Q: How can a minibinder grip a site that mixes charged side chains and hydroxyl groups with a greasy methionine and tyrosine rings? The target is a secreted protein, or possibly one domain of it.

Target: MRKLLKGLLFAFVSQGALAASNATYLSCPGVDKRADDLVVVLDQQAGTASLQSGKSGEGLNFVSPASFGPKEVMWRYQSDRYPRKFSVDRVSLVLKVETTSTMTDKVYVESSTCTIVKPPSGAKF

Starting binder: SISSGNYKAEIEGNAADVLDKDGSFIAALKFVKKDDGVYLIANTAEGEKEVKIDADSLENITWTFESDDKLLATVNGRKVEIELKDDDVDLKPV

In silico complex, binder last:
Amino acid sequence: MRKLLKGLLFAFVSQGALAASNATYLSCPGVDKRADDLVVVLDQQAGTASLQSGKSGEGLNFVSPASFGPKEVMWRYQSDRYPRKFSVDRVSLVLKVETTSTMTDKVYVESSTCTIVKPPSGAKF
Amino acid sequence: SISSGNYKAEIEGNAADVLDKDGSFIAALKFVKKDDGVYLIANTAEGEKEVKIDADSLENITWTFESDDKLLATVNGRKVEIELKDDDVDLKPV
């Protein structure tokens, strides 16, 4: 009588972990007084950067194409009234925001050191 | 530039940029002549605001703070009060 040889398949039993987002979330509360809850989302896979806040107002909630350089990430908020240029240093986590006045052509610079945080609305599963 | 206890205005001809006391940009304001009159236009974080002024030219423009939270702009003796309460911008012809 031939014995059936059953192949032993190793199965990984720790399959309960949810896939995490590969985007980086930065808390940047000191850069815009309108939004003490401001979060910058850097998604290198998508090539985008975004701002998120529970507050409403121009330039507080948007997504933009971003340049992911070796030292900094850069993007823009396009506006005829309130244009902004953003950069985040990859090491220091300093966010710089340059706002151009379309009426005087003067540029105003603000900066804040951000911290890496968990996603604000992280799913339980 | 001119200052109050709460704000600063950087003046450039017919235009002014409003900053808070920490140097953060709040709004830009400009007097413009259109076909139907003179306007004060404000670019703010809430969008564009404007008010029509009963004036026929862009002459004799002045800017001054009336209070810590109120900027006064004039053109040809016509006045607009710019209320800056809580960094909100409100345009009120006088």

A: The starting design offers acidic groups to the target's lysines and gathers strand residues around the methionine. All structures here, and all verdicts on stronger, weaker or unchanged binding, are computed rather than measured. Each round is compared with the parent, the best design so far.

Q: What comes of changing binder alanine 28 to glutamine, in strand 3?

A: It is predicted to destabilize the complex greatly. Ala28 rests against the target's Met103, whereas the glutamine variant cannot be placed reliably. The longer side chain may lack room.

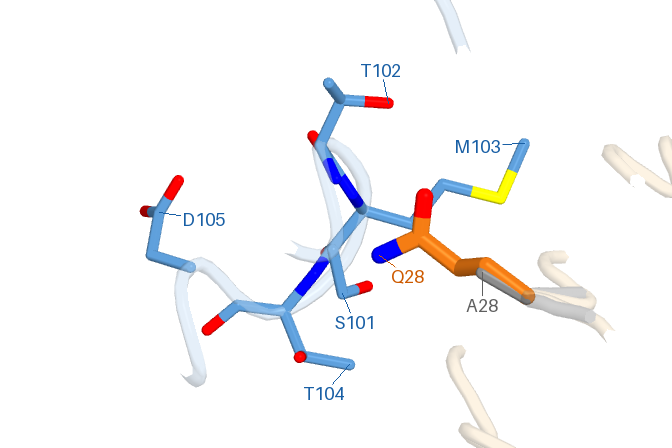
Alanine 28 (gray) to glutamine (orange), overlaid on the parent's pose, with target Ser101, Met103 and Thr104 in blue. Only one of the repeated predictions is pictured each time, with dashes for its possible hydrogen bonds; some don't hold up in repeat predictions, and the text doesn't count them.

Q: And asparagine 43 to aspartate, in strand 4?

A: Strong destabilization is predicted. Asn43 touches target Arg81 and Met103 and hydrogen-bonds to Thr102. Aspartate forms a salt bridge with Arg81 and reaches Tyr82, but lets go of Thr102 and Met103. Contacts elsewhere also rearrange, and the new charge pairing apparently cannot cover the losses.

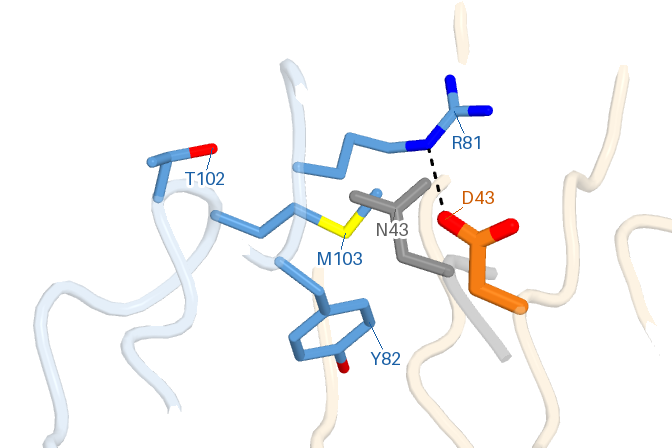
Asparagine 43 to aspartate, with target Arg81, Tyr82, Thr102 and Met103.

Q: What about aspartate 22 to serine, in a loop, with glutamate 48 to aspartate, in strand 5?

A: Together they are predicted to destabilize the complex. Asp48 forms a salt bridge with target Arg81, which Glu48 only grazes. However, binder positions 20 and 22 lose their salt bridges to target Lys33, and Asn43 loses its bond to target Thr102. Neither replacement can be blamed alone.

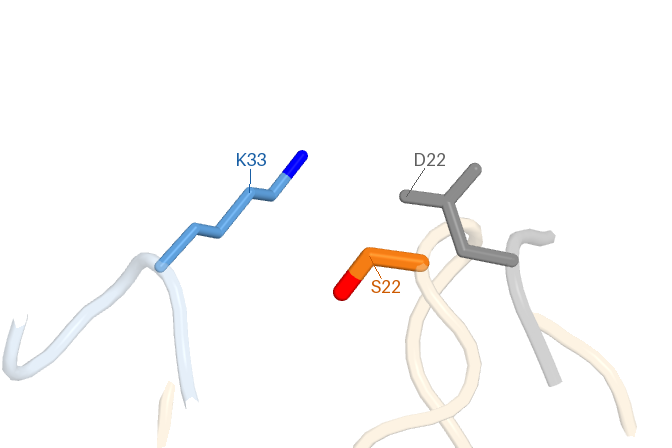
Aspartate 22 to serine, beside target Lys33.

Q: How does isoleucine 41 to phenylalanine fare, in strand 4?

A: The predicted complex is less stable. Isoleucine packs against target Met103, but the ring hardly reaches it, suggesting that shape matters beyond greasiness. The binder's Asp20 and Asn43 also lose polar links to the target.

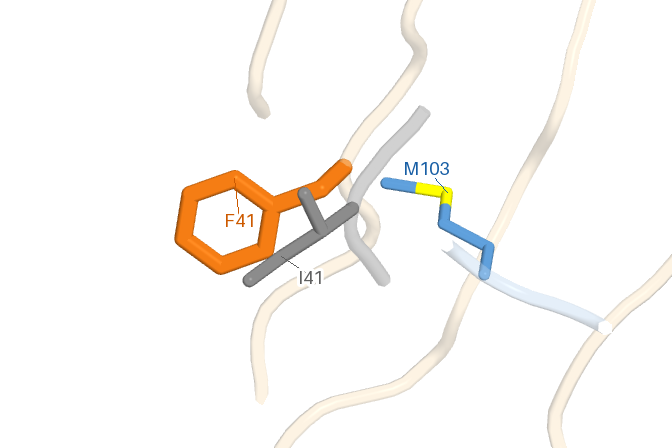
Isoleucine 41 to phenylalanine, beside target Met103.

Q: And phenylalanine 25 to leucine, in a loop?

A: This is predicted to stabilize the complex, and it becomes the parent. Leucine keeps the ring's packing against target Thr99, Ser101 and Tyr108, while a backbone hydrogen bond replaces packing at Tyr82. The smaller hydrophobic group may let the loop settle better.

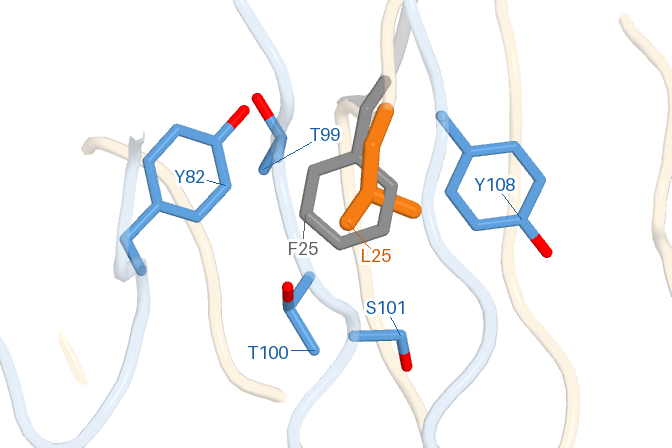
Phenylalanine 25 to leucine, among target Tyr82, Thr99, Ser101 and Tyr108.

Q: What follows from taking that leucine 25 to alanine?

A: The complex is predicted to be far less stable, and no dependable arrangement emerges. A methyl group probably cannot span the target patch that leucine covers.

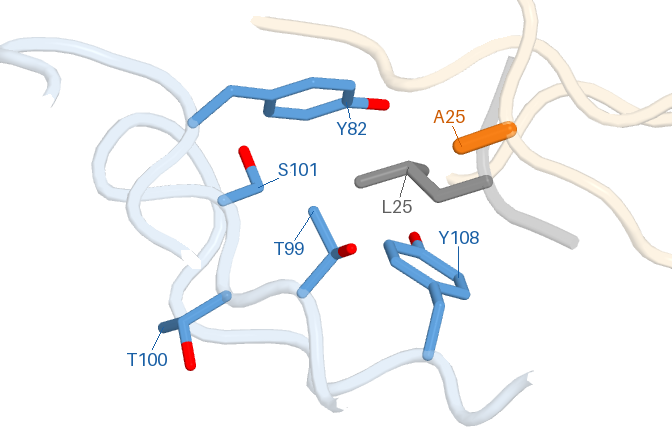
Leucine 25 to alanine, with target Thr99, Ser101 and Tyr108.

Q: Back in strand 3, what about alanine 28 to phenylalanine?

A: It is predicted to destabilize the complex severely, leaving the binder's placement uncertain. Although hydrophobic, the ring is presumably too bulky for alanine's spot against target Met103.

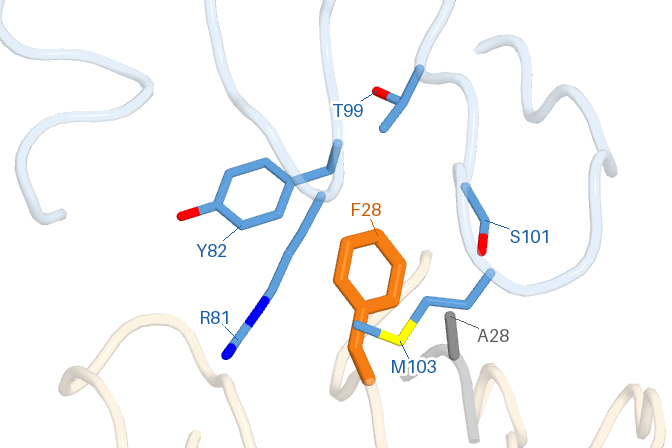
Alanine 28 to phenylalanine, with target Tyr82, Ser101 and Met103.

Q: And lysine 30 to glutamate, in the same strand, with glutamate 48 to phenylalanine?

A: The pair brings a large predicted destabilization. In the parent, Lys30 leans on target Met103 and Glu48 lies near target Arg81. The variant has no trustworthy docking, so contacts cannot separate the charge reversal from the added ring.

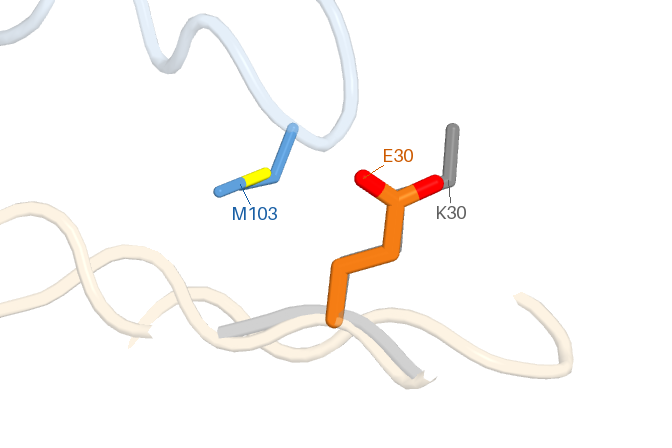
Lysine 30 to glutamate, overlaid on the parent's pose beside target Met103.

Q: What of glutamate 12 to glutamine and aspartate 17 to leucine, in strands 1 and 2?

A: They are predicted to destabilize the complex sharply, with no clear binding geometry. Glu12 pairs with target Lys106, and Asp17 hydrogen-bonds to target Ser101, Thr104 and Tyr108. Removing both carboxylates plausibly dismantles this network, though each one's share is unknown.

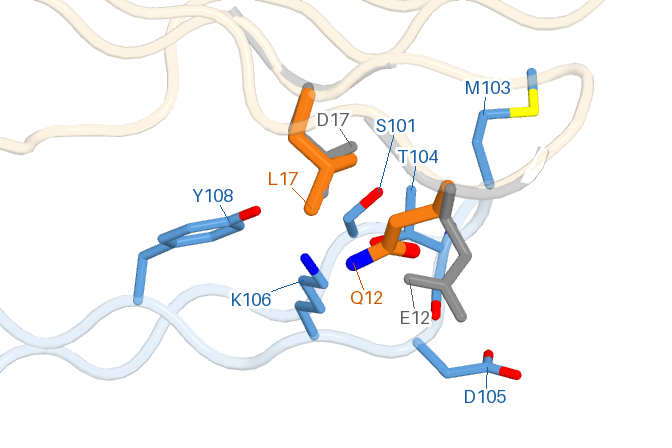
Glutamate 12 to glutamine and aspartate 17 to leucine, overlaid on the parent's pose near target Ser101, Thr104, Lys106 and Tyr108.

Q: How about lysine 30 to arginine?

A: Predicted stability falls steeply. Arginine still touches target Met103, as lysine does. Elsewhere, binder Asp20 loses its salt bridge to target Lys33, and binder Asp87 meets target Arg34. These contacts do not readily explain so large an effect.

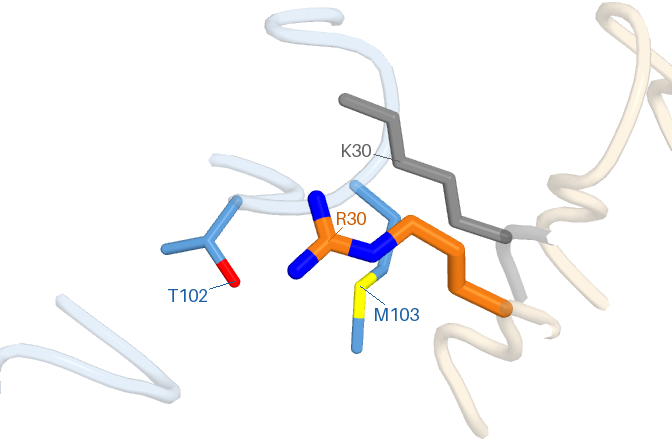
Lysine 30 to arginine, with target Thr102 and Met103.

Q: And asparagine 43 to tyrosine?

A: This replacement is predicted to destabilize the complex greatly. Tyrosine packs against target Arg81 and Met103 but lacks asparagine's hydrogen bond to Thr102. The binder shifts, perhaps to fit the ring, and its Ile41 leaves Met103 while its Glu10 loses a salt bridge to target Lys106.

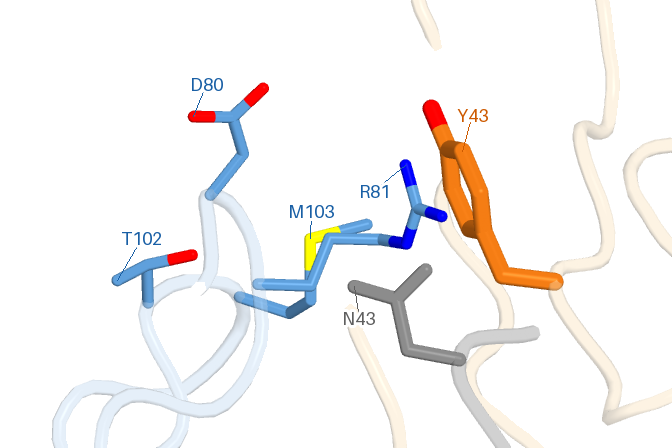
Asparagine 43 to tyrosine, with target Asp80, Arg81, Thr102 and Met103.

Q: What does glycine 23 to methionine do, in a loop?

A: A much less stable complex is predicted, without a reliable pose. Gly23 only brushes target Tyr108, so the cause may lie in a loop shape that favors glycine.

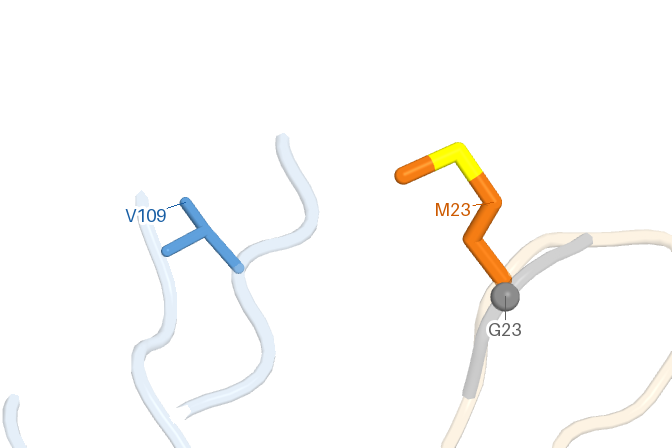
Glycine 23 to methionine, overlaid on the parent's pose near target Val109.

Q: And glutamate 12 to tryptophan together with glycine 23 to isoleucine?

A: The combination is predicted to destabilize the complex heavily, and its geometry is unresolved. Tryptophan cannot reproduce Glu12's salt bridge to target Lys106, and isoleucine may strain the loop. Either or both could be responsible.

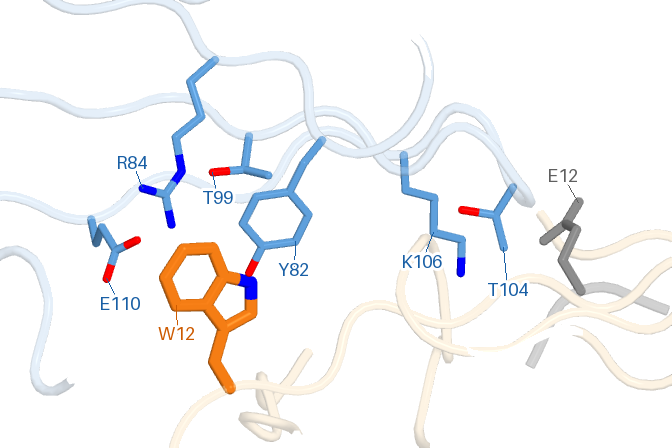
Glutamate 12 to tryptophan, overlaid on the parent's pose with target Thr104 and Lys106.

Q: What about leucine 25 to asparagine?

A: Marked destabilization is predicted, with no convincing placement. Asparagine is close to leucine in size, which suggests that the packing against target Thr99, Ser101 and Tyr108 needs a nonpolar surface too.

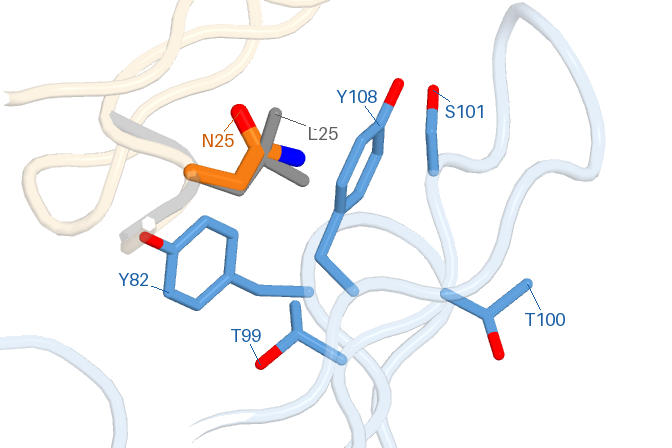
Leucine 25 to asparagine, overlaid on the parent's pose near target Thr99, Ser101 and Tyr108.

Q: How does asparagine 43 to histidine fare?

A: It is predicted to stabilize the complex and joins Leu25 in the parent. Histidine keeps the contact with target Arg81 and the hydrogen bond to Thr102, and adds packing against Met103. That combination, which aspartate and tyrosine both miss, may explain the gain. Binder Glu48 also settles against Arg81, while binder Asp87 trades a salt bridge with target Lys33 for contact with Arg34.

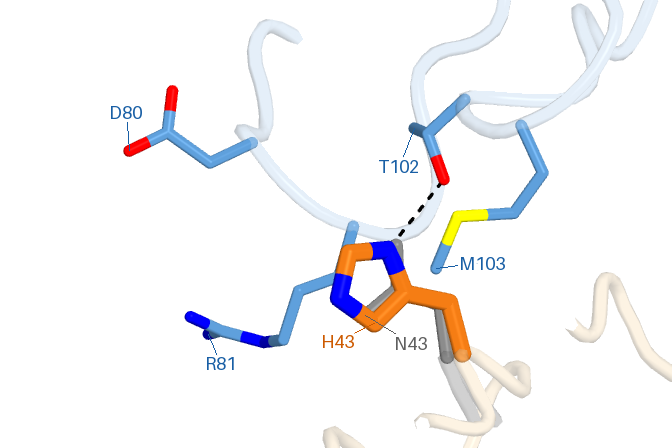
Asparagine 43 to histidine, with target Asp80, Arg81, Thr102 and Met103.

Q: And alanine 45 to glycine with aspartate 87 to tyrosine, both in loops?

A: The predicted complex is more stable, so both are kept. Gly45 gives up alanine's packing against target Arg34 and Tyr82 but retains backbone hydrogen bonds to Arg34 and Glu58. Tyr87 lies against Arg34, as aspartate does, perhaps offering it a broader surface. Binder Glu12 also gains packing against target Lys106. The credit cannot be divided between the replacements.

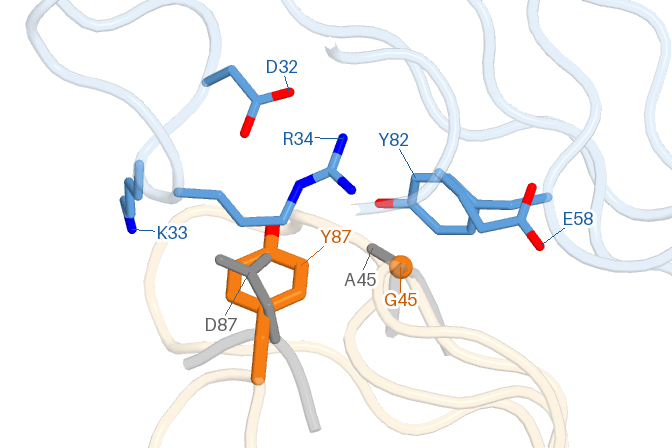
Alanine 45 to glycine and aspartate 87 to tyrosine, with target Arg34, Glu58 and Tyr82.

Q: What about alanine 28 to valine?

A: It is predicted to destabilize the complex strongly. Valine keeps target Met103 and adds Ser101, but the binder moves, parting its Glu12 from target Lys106 and its Leu25 from Ser101. As with glutamine and phenylalanine, extra bulk seems not to fit.

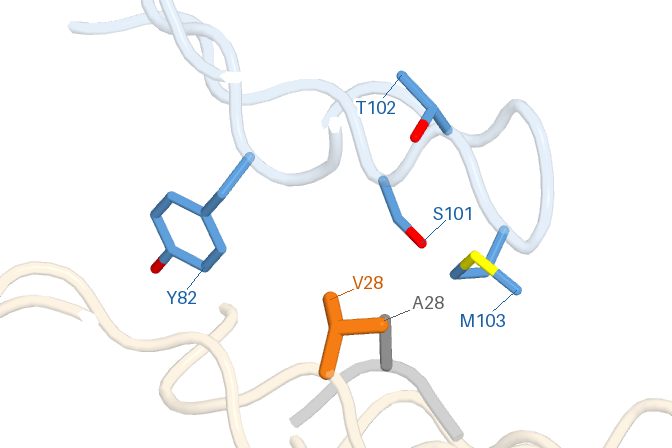
Alanine 28 to valine, with target Tyr82, Ser101 and Met103.

Q: Which design comes out best?

A: The one carrying Leu25, His43, Gly45 and Tyr87, predicted to form a far more stable complex than the starting binder, with a confidently modelled interface.

Its sequence: SISSGNYKAEIEGNAADVLDKDGSLIAALKFVKKDDGVYLIAHTGEGEKEVKIDADSLENITWTFESDDKLLATVNGRKVEIELKDYDVDLKPV

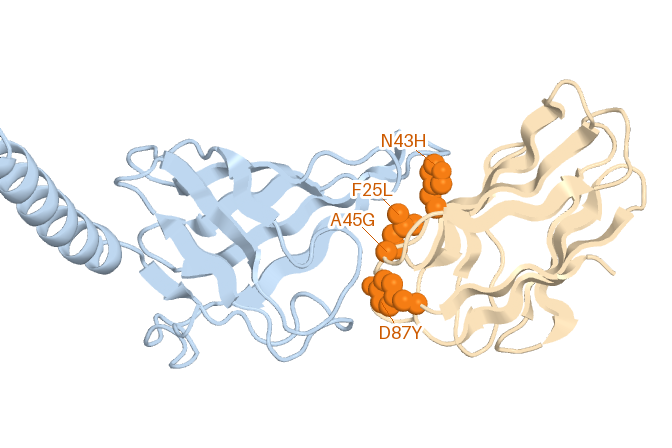
The final complex, with the target pale blue, the binder pale orange and side chains that differ from the start as orange spheres.

Q: So what does this target want from a binder?

A: The predictions favor a close fit around target Met103, supplied by the binder's Ala15, Ala28, Lys30, Ile41 and His43, with histidine also hydrogen-bonding to target Thr102. They favor a medium-sized hydrophobic side chain at binder position 25 and, as a pair, Gly45 and Tyr87 near target Arg34.

The binder's acidic groups carry much of the polar interface: Glu10 and Glu12 face target Lys106, Asp20 and Asp22 face target Lys33, and Asp17 bonds to target Ser101, Thr104 and Tyr108, though none is tested alone. The predictions argue against enlarging Ala28 or Gly23, making position 25 tiny or polar, sacrificing position 43's hydrogen bond to Thr102, and treating arginine at 30 or phenylalanine at 41 as harmless replacements.